# Reading an Interface One Substitution at a Time: A Minibinder on a DUF192 Domain

The target was a DUF192 domain-containing protein from Nitrosomonas, possibly one domain of a longer protein. Every structure and every outcome described here was computed by a structure prediction model; none was measured in a laboratory.

Target sequence: MELDIQGHIITAELAETASARTTGLMHRTHLPEDVGMFFIFPVAGIHCMWMQNILIPLSVAFLDESRKIINLARMQPETLTPHCSTSAAKYALEMNINWFDERKIKAGDKVVTIPAKADRQ

The site was centred on a target loop running from Phe41 to Ile54, with Pro42, Val43, Ile46, Cys48 and Trp50 offering mostly nonpolar surface. Beside it lay a helix carrying Ala18 and Arg21, and a strand contributing Glu94. It therefore offered greasy patches, two opposite charges and exposed backbone.

The binder was an 89-residue minibinder. Its first helix faced target Arg21 and Pro42, its loop around residues 16 to 21 met Trp50, its second helix ran along Val43 to Ile46, and Tyr68 and Phe72 approached from the far end.

Starting binder sequence: SKEEILEDAVEDMFGGRNLFPGSVEKQVKLILSQVEAAMEQLGVTKEEVKEQMKLNMEEIIENHAKLYSEEFVEFLKKVFKKVLEELSK

The predicted pose of the binder on its target:
């Protein structure tokens, strides 16, 4: 799926099943610059992530139900430290570790889903 | 369906990204807050959550045993048991 964050377009793999969310980006040795993973949780709530079996450095943005960034965390590969949303999150977006900082994306910014080819509705 | 979402939520609570090593007490507290959110948003009861946990238990344990140490699998079992106990009060 394609997302727009402050005019920056990314392509995200979708993780919307328990299996897909658990696997995440495990075992990946490379992630292209503007490619990430968009997580859809079944219930909005405090959600945590850790980096077991994840080999590349990532950043996560936790998003509320309106897809506004709640908080961000930088996550080092294979570390045991949990990284959690600070309030109820419905989504998360994982990108390469410096992606958000390099673009000055911060808490409060919105992640906009780009419809595939919506002519009109 | 509500049933499919509950199954997914229970898998997520005990899944590889949400279950992390450390304090059993802290992990149980986190999961119980997620159970409360699921009950409110899905309109399910504590009993329905408990039943779903029991249905998922063997697969969750087996999947963790393939990926993690025996010590971490024992941590998972302690967390599972304690959450069930708290939901039975």
């Amino acid at each position: 799926m394609e997302l727009d964050i402050q005019g920056h377009i990314i392509t995200a793999e979708l993780a919307e099943t328990a299996s897909a969310r658990t696997t995440g980006l495990m075992h990946r040795t490379h992630l292209p610059e503007d490619v990430g993973m968009f997580f859809i949780f079944p219930v909005a709530g405090i959600h945590c992530m850790w980096m077991q079996n994840i080999l590349i450095p990532l950043s996560v943005a936790f998003l509320d139900e309106s897809r506004k960034i709640i908080n961000l965390a930088r996550m080092q590969p294979e570390t045991l430290t949990p990284h959690c949303s600070t309030s109820a999150a419905k989504y998360a977006l994982e990108m390469n570790i410096n992606w958000f900082d390099e673009r000055k994306i911060k808490a409060g910014d919105k992640v906009v889903t780009i419809p595939a080819k919506a002519d009109r509705q | 369906s509500k049933e499919e979402i509950l199954e997914d939520a229970v898998e997520d609570m005990f899944g590889g990204r949400n279950l992390f090593p450390g304090s059993v007490e802290k992990q149980v507290k986190l999961i119980l807050s997620q159970v409360e959110a699921a009950m409110e948003q899905l309109g399910v009861t504590k009993e329905e959550v408990k039943e779903q946990m029991k249905l998922n238990m063997e697969e969750i344990i087996e999947n963790h045993a393939k990926l993690y140490s025996e010590e971490f699998v024992e941590f998972l079992k302690k967390v599972f048991k304690k959450v069930l106990e708290e939901l039975s009060k």

All substitutions below were made in the binder, each set on the running best at that point.

## Step 1: F20I, Q34I and Y68K

In the starting binder, loop residue Phe20 lay against target Cys48, Trp50 and Pro82. Gln34, on helix 2, used its side chain to hydrogen-bond the backbone of target Ile46, and Tyr68 rested on target Gln52. The first two substitutions brought in isoleucine, the third lysine.

The triple variant came out far behind in the prediction, so the starting binder remained the running best. The model did not settle on a trustworthy arrangement, leaving no new contacts to interpret. One plausible factor was that isoleucine's side chain cannot hydrogen-bond as Gln34's had, but the three effects could not be separated.

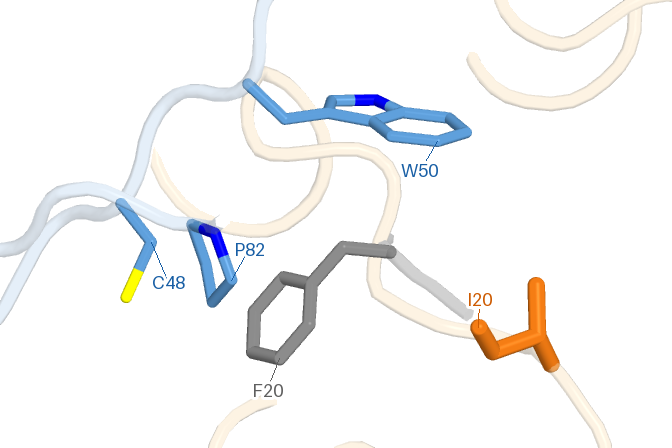
F20I with the old side chain in gray, the new one in orange and target residues Cys48, Trp50 and Pro82 in blue, the variant laid onto the earlier design's pose. In every panel, a dashed line is a polar contact in that particular model; a bond that most other predictions lack is treated as absent in the text.

## Step 2: R17K and F72K

Arg17, in the binder's loop, formed a salt bridge with target Glu94, hydrogen-bonded the backbone of Trp50 and touched Thr22 and Met49. Phe72, on helix 4, stacked its bulk against target Trp50. Both became lysine.

This pair underperformed the running best in silico and was set aside. Lys17 still met target Thr22 and Met49, but its salt bridge and hydrogen bond were gone; Lys72 only grazed Trp50. Replacing an aromatic ring with a charged chain probably suited that tryptophan poorly, though the losses at position 17 may have mattered as much.

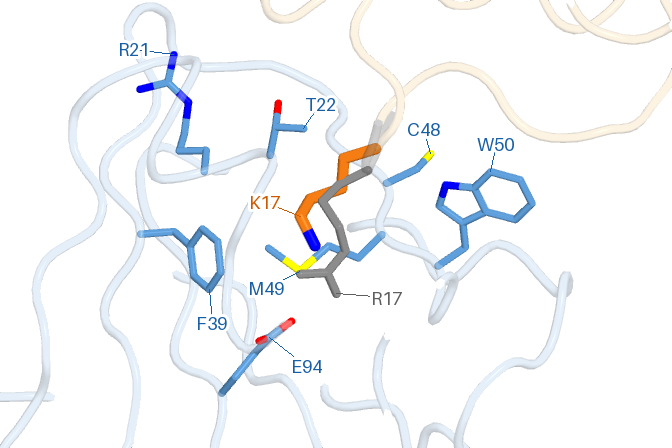
R17K beside target residues Arg21, Thr22, Glu94, Met49 and Trp50, with Phe39 and Cys48 nearby.

## Step 3: D12Q, Q34N and H64M

Asp12, on helix 1, formed a salt bridge with target Arg21 and also touched Pro42. Gln34 held the backbone of target Ile46, while His64, on helix 3, had no steady partner on the target.

The triple variant outperformed the starting binder in silico and became the running best. Gln12 exchanged the salt bridge for a hydrogen bond to target Arg21 and reached Phe41 as well as Pro42. Asn34 kept the bond to Ile46's backbone, and Met64 still touched nothing steadily. Elsewhere, binder Asn18 now hydrogen-bonded target His47 and the backbone of Cys48. Gln12's longer, uncharged side chain may have helped by combining polar and nonpolar contact, but no single substitution could be credited.

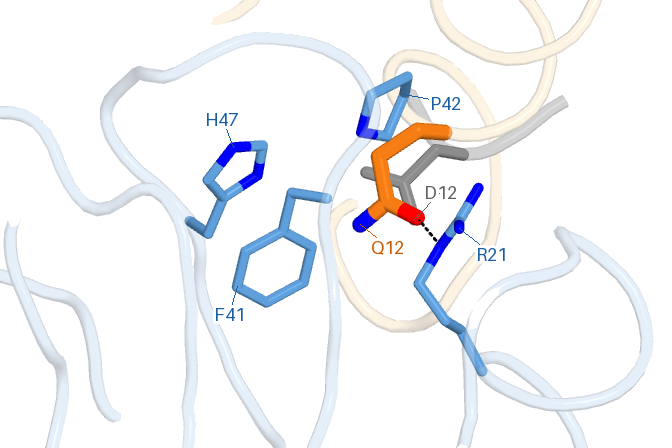
D12Q beside target residues Arg21, Phe41, Pro42 and His47.

## Step 4: I5L and D8E

Near the start of helix 1, Ile5 leaned on target Pro42. Asp8 touched the same proline and formed a salt bridge with target Arg21. The substitutions were conservative: one nonpolar residue for another, one acid for another.

Even so, the prediction placed the pair far behind, and the running best stood. Leu5 lost its steady contact with the target. Glu8 kept both of its predecessor's contacts and added a hydrogen bond to the backbone of target Ala18. The lost contact at position 5 fitted the direction of the result, but the contacts did not explain its size.

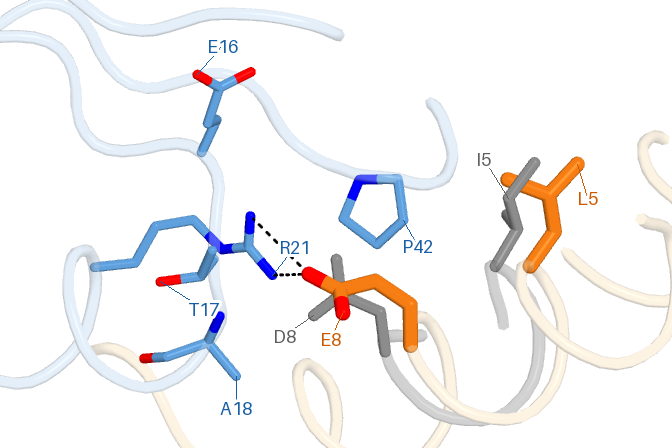
D8E and I5L beside target residues Glu16, Thr17, Ala18, Arg21 and Pro42.

## Step 5: L19V

Leu19 sat in the binder's loop, only marginally near target Trp50. Valine, also nonpolar but smaller, was tried there alone.

The single substitution came out ahead in the prediction, and L19V joined the running best. The backbone of Val19 now hydrogen-bonded target Trp50, while binder Asn18 gave up its bond to His47. Because the new bond came from the backbone, valine's side chain was not making it directly; the smaller residue may simply have let the loop settle better.

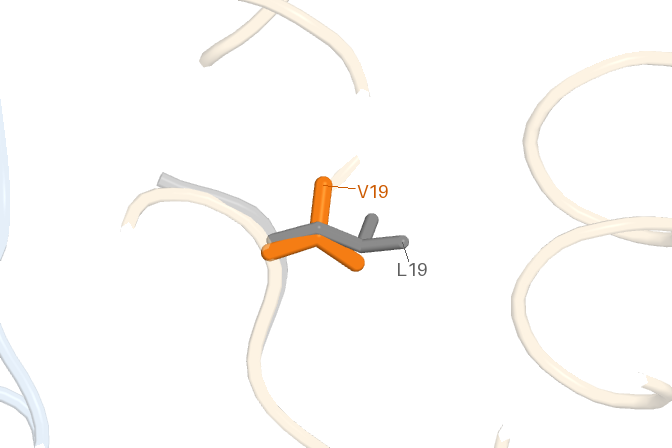
L19V in the binder's loop, where no target residue is close enough to be drawn.

## Step 6: Q12A, L42V and Y68T

By now Gln12 hydrogen-bonded target Arg21 and lay along Arg21, Phe41 and Pro42. Leu42, on helix 2, pressed against target Val43, and Tyr68 covered Met26, Trp50 and Gln52. All three were replaced by smaller residues.

The outcome was a large drop, leaving the running best unchanged. No dependable placement emerged, so the new contacts could not be read. Less side chain for contact at three positions was a reasonable suspicion, but the step could not say which one mattered most.

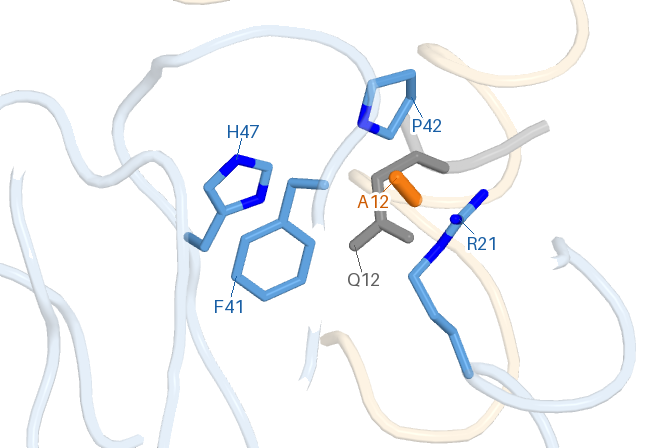
Q12A beside target residues Arg21, Phe41, Pro42 and His47.

## Step 7: R17I, N18L and Y68M

Arg17 held target Glu94 and the backbone of Trp50, and touched Met49. Its neighbour Asn18 hydrogen-bonded the backbone of target Cys48, while Tyr68 covered Met26, Trp50 and Gln52. The replacements were all nonpolar.

This variant underperformed by a wide margin in silico and was not carried forward. Ile17 was left with a marginal approach to target Trp50, and Leu18 with glancing contact at Pro82 and Cys84. Met68 kept Trp50 and Gln52 but lost Met26. Binder Ile5 and Phe20 also lost contacts. Isoleucine cannot form a salt bridge, so the unanswered charge of target Glu94 was one likely cost among several.

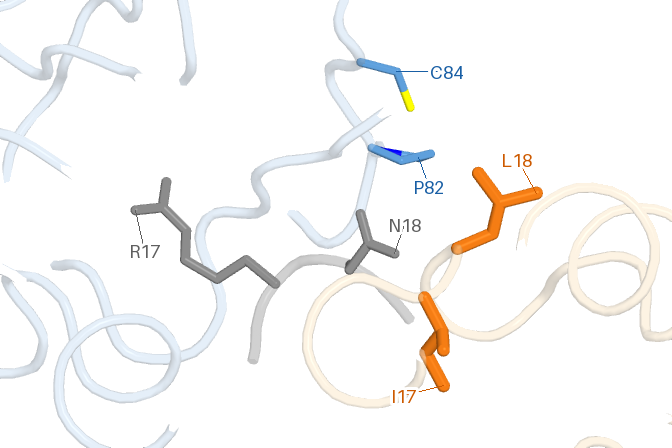
R17I and N18L beside target residues Pro82 and Cys84, with the old binder laid onto the new pose.

## Step 8: I5F, N18I and A38V

Ile5 contacted target Pro42, Asn18 bonded the backbone of Cys48, and Ala38, on helix 2, came only lightly near target Val43. Each gave way to a bulkier or more nonpolar residue.

Far behind was the prediction's verdict, and the running best held. Phe5 scarcely met target Pro42, and Ile18 had no steady contact. Val38, by contrast, now pressed against Val43. Isoleucine's inability to replace asparagine's hydrogen bond probably counted against the set, whatever the value of the gain at position 38.

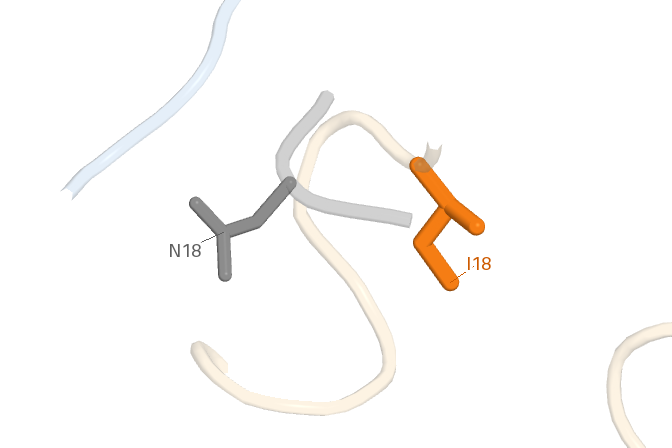
N18I with the old binder laid onto the new pose, where no target residue is close enough to be drawn.

## Step 9: Q12T and F72N

Gln12 hydrogen-bonded target Arg21 and also covered Arg21, Phe41 and Pro42. Phe72 lay against target Trp50. Threonine and asparagine took their places.

The pair came out behind, and the running best stayed. Thr12 preserved the hydrogen bond to Arg21 and the contact with Pro42, but no longer covered Phe41. Asn72 merely brushed Trp50, although binder Leu67 gained target Met26. Smaller side chains at both positions plausibly surrendered nonpolar contact that one retained hydrogen bond did not repay.

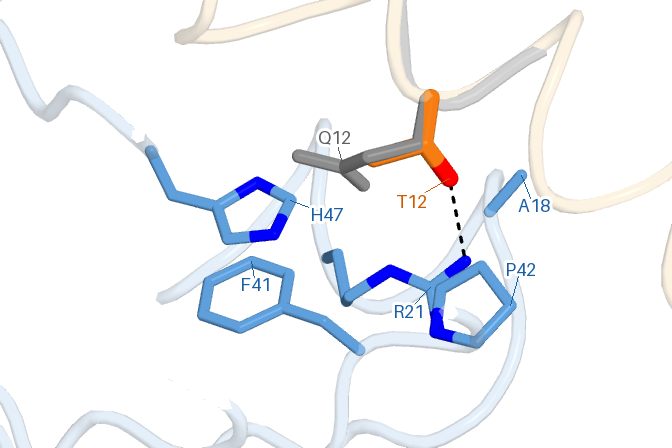
Q12T beside target residues Ala18, Arg21, Phe41, Pro42 and His47.

## Step 10: L67Q and F72W

Leu67, at the end of helix 3, made a hydrogen bond from its backbone to target Asn53. Phe72 sat against Trp50. Here glutamine replaced the leucine, and the larger aromatic tryptophan replaced the phenylalanine.

Modelled performance fell far below the running best, which was retained. Trp72 did keep contact with target Trp50, but Gln67 lost its steady contact, and neighbouring Tyr68 lost Met26 and Trp50. Aromatic character at position 72 was thus not enough to rescue the pair; a polar residue at 67 or extra bulk at 72 may have disturbed this end of the binder.

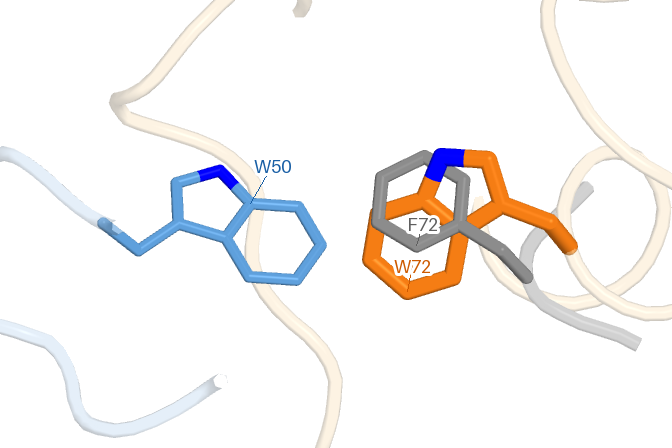
F72W beside target residue Trp50.

## Step 11: D8F, A9F and N34R

Asp8 formed a salt bridge with target Arg21 and touched Pro42, which Ala9 also met. Asn34 hydrogen-bonded the backbone of target Ile46. The step placed two phenylalanines side by side on helix 1 and an arginine on helix 2.

In silico, the variant underperformed badly, so nothing was carried forward. New contact was plentiful: Phe8 covered target Arg21 and Pro42, Phe9 reached Pro42 and Val43, and Arg34 kept its backbone bond while touching His47. Yet Ile5 lost Pro42 and Gln12 lost its bond to Arg21, even as Glu11 formed a salt bridge there. The added bulk may have displaced better-suited neighbours.

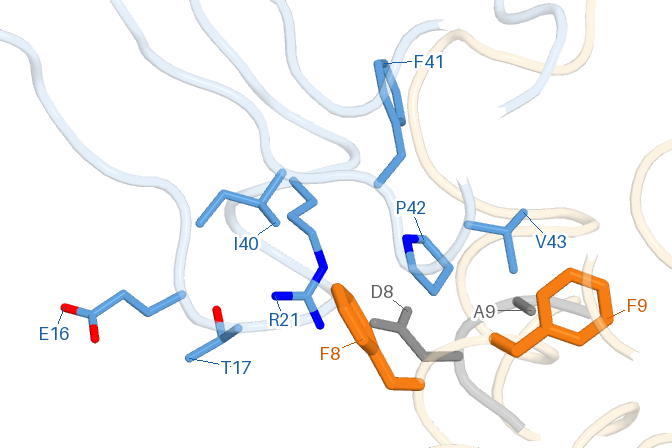
D8F and A9F beside target residues Arg21, Phe41, Pro42 and Val43, with Glu16, Thr17 and Ile40 nearby.

## Step 12: D8E and Y68V

Asp8 again offered its salt bridge to target Arg21 and its contact with Pro42. Tyr68 spanned Met26, Trp50 and Gln52. Glutamate and valine replaced them.

Again the gap was large and unfavourable, and the running best survived. Glu8 kept the salt bridge and the proline, and bonded the backbone of target Ala18. Val68 touched only Trp50. The smaller, non-aromatic side chain at 68 was a plausible liability, while the contacts at position 8 gave no reason for a loss.

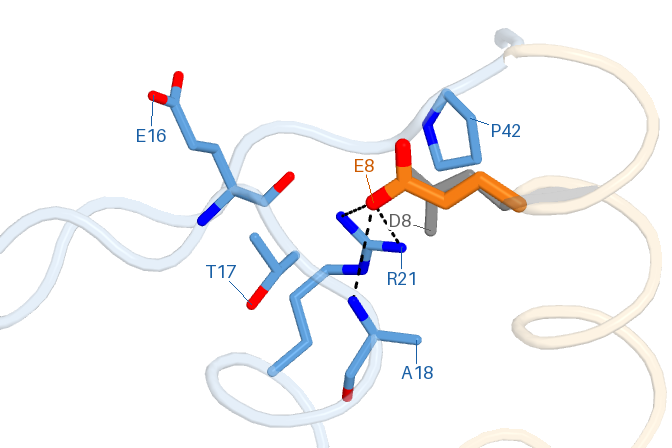
D8E beside target residues Glu16, Thr17, Ala18, Arg21 and Pro42.

## Step 13: Q12V, F20I and P21L

Gln12 combined its bond to target Arg21 with contact at Phe41 and Pro42. Phe20 covered Cys48, Trp50 and Pro82, and Pro21 also lay on Trp50. Three nonpolar residues were substituted.

The trio came out behind the running best in the prediction and was dropped. Val12 retained only target Pro42, Ile20 only Cys48, and Leu21 had no more than slight contact with Leu80. Valine's side chain cannot hydrogen-bond Arg21, and the loop's cover over Trp50 had thinned; either could have contributed.

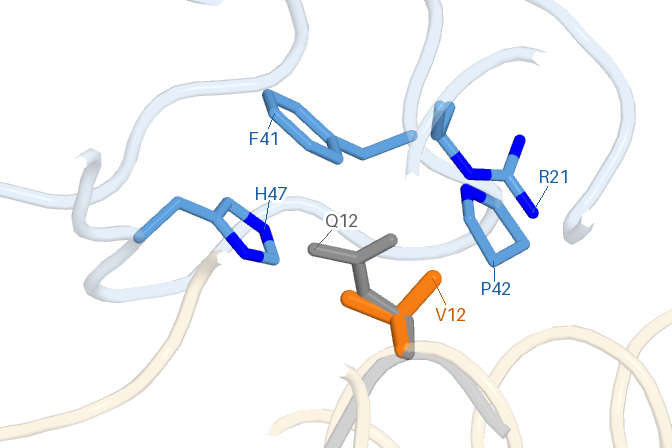
Q12V beside target residues Arg21, Phe41, Pro42 and His47.

## Step 14: D8N, N18T and Y68L

Asp8 formed its salt bridge with target Arg21, Asn18 bonded the backbone of Cys48, and Tyr68 covered Met26, Trp50 and Gln52. The substitutions removed a charge, shortened a polar side chain and removed an aromatic ring.

The prediction put this variant far behind, and the running best was unchanged. Asn8 hydrogen-bonded target Arg21 and the backbone of Glu16, but without a negative charge it could not form a salt bridge. Thr18 just skimmed Cys48, Leu68 kept only Gln52, and Ile5 lost Pro42. The missing charge was a likely but unproven part of the cost.

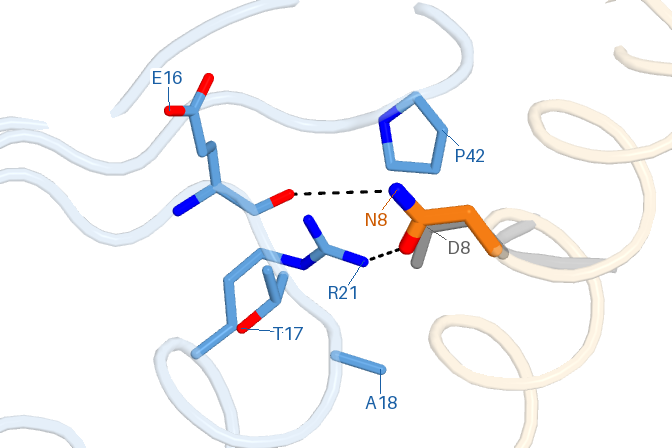
D8N beside target residues Glu16, Thr17, Ala18, Arg21 and Pro42.

## Step 15: R17L

This time Arg17 was replaced alone. It had formed the salt bridge to target Glu94, bonded the backbone of Trp50 and touched Met49.

Leucine left the design far behind in silico, and arginine was kept. Leu17 found nonpolar contact with target Arg21, Phe39 and Met49, and Asn18 gained contact with His47. Neither offset the change. Leucine has no charge or hydrogen-bonding group in its side chain, so losing both polar links was the likeliest reason.

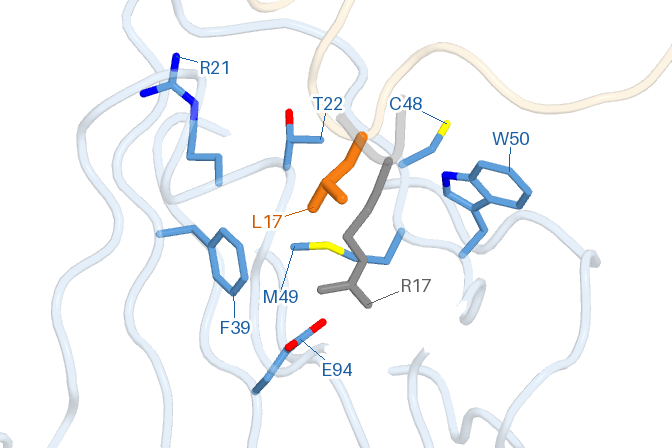
R17L beside target residues Arg21, Phe39, Met49, Trp50 and Glu94, with Thr22 and Cys48 nearby.

## Step 16: E11Y and V73I

Glu11, on helix 1, touched target Ala18. Val73, on helix 4, had no steady contact with the target. Tyrosine and isoleucine were introduced together.

The pair outperformed its predecessor in silico and became the running best. Tyr11 still met Ala18, and Ile73 still touched nothing steadily. Gln12 gained target His47 while losing its contact along Arg21, though not its hydrogen bond, and Leu67 gained Met26. Tyrosine's larger aromatic surface may have suited Ala18, but the contacts did not firmly explain the gain or divide it between the two.

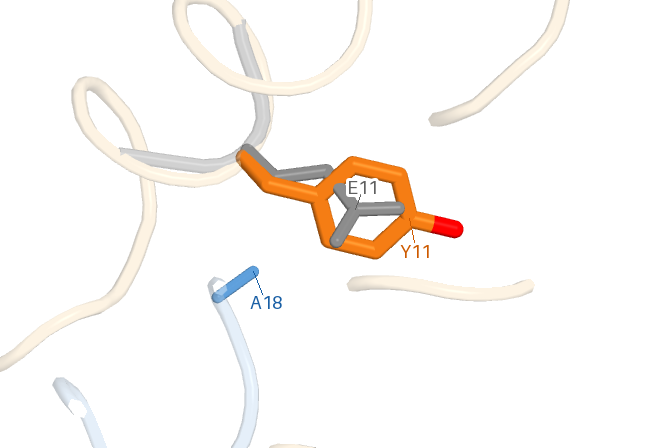
E11Y beside target residue Ala18.

## Step 17: Q12S, A37D and L55E

Gln12 now bonded target Arg21 and touched Phe41, Pro42 and His47. Ala37, on helix 2, lay at the margin of Val43 and Ala44, and Leu55, on helix 3, had no steady target contact.

The variant underperformed, and the running best was kept. Ser12 held its bond to Arg21 and its contact with Pro42, but lost Phe41 and His47. Asp37 stayed marginal and Glu55 remained without contact, while Ala38 lost Val43 and Leu67 lost Met26. Serine's small size plausibly explained the reduced reach at position 12; the two added acids left the overall cause open.

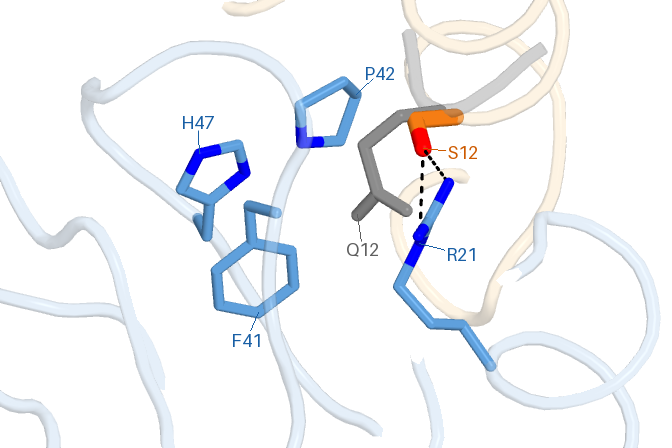
Q12S beside target residues Arg21, Phe41, Pro42 and His47.

## The final design

The overall best was the design reached at step 16, carrying E11Y, D12Q, L19V, Q34N, H64M and V73I. It came out far ahead of the starting binder in the prediction, with a confidently modelled interface. Whether it binds in reality remained unknown.

Final binder sequence: SKEEILEDAVYQMFGGRNVFPGSVEKQVKLILSNVEAAMEQLGVTKEEVKEQMKLNMEEIIENMAKLYSEEFIEFLKKVFKKVLEELSK

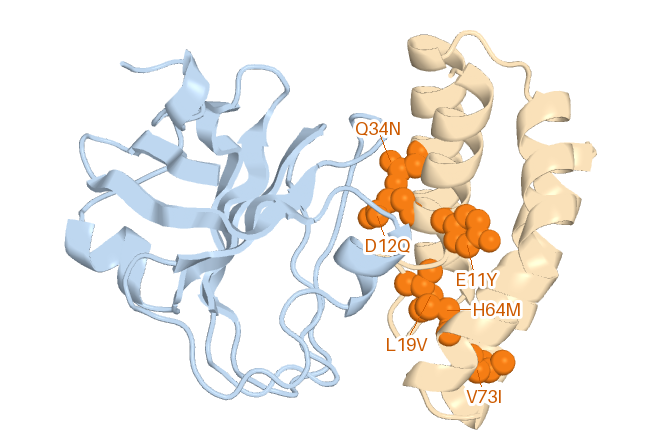
The whole final complex, with the target in pale blue, the binder in pale orange and the side chains that differ from the start as orange spheres.

## What this target wants from a binder

The clearest lesson was at position 17. The predictions favored arginine, which answered target Glu94 and held the backbone of Trp50. Leucine failed there on its own, and lysine and isoleucine fell behind in company. Valine at position 19 was the other isolated result, and a favorable one.

At position 12, glutamine looked best: polar enough for Arg21 and long enough to reach Phe41. Threonine and serine kept the hydrogen bond but lost reach, and alanine and valine also fell behind, always alongside other substitutions. At position 8, aspartate was favored for Arg21; glutamate, asparagine and phenylalanine all sat in losing sets, though glutamate's contacts gave no clear reason.

Around target Trp50, the predictions favored phenylalanine at positions 20 and 72 and tyrosine at 68. Every replacement tried there lost, but never alone, and tryptophan at 72 showed that a larger aromatic was no safe upgrade. Asn18 was worth keeping for the backbone of Cys48, as was a side chain at 34 able to bond the backbone of Ile46. Ile5 suited Pro42 better than leucine or phenylalanine appeared to, with the same caution about combined substitutions.

What to avoid, then, was trading matched polar groups for grease, shrinking the side chains that cover Phe41 and Trp50, and crowding helix 1 with bulk. More contact did not reliably mean a better prediction.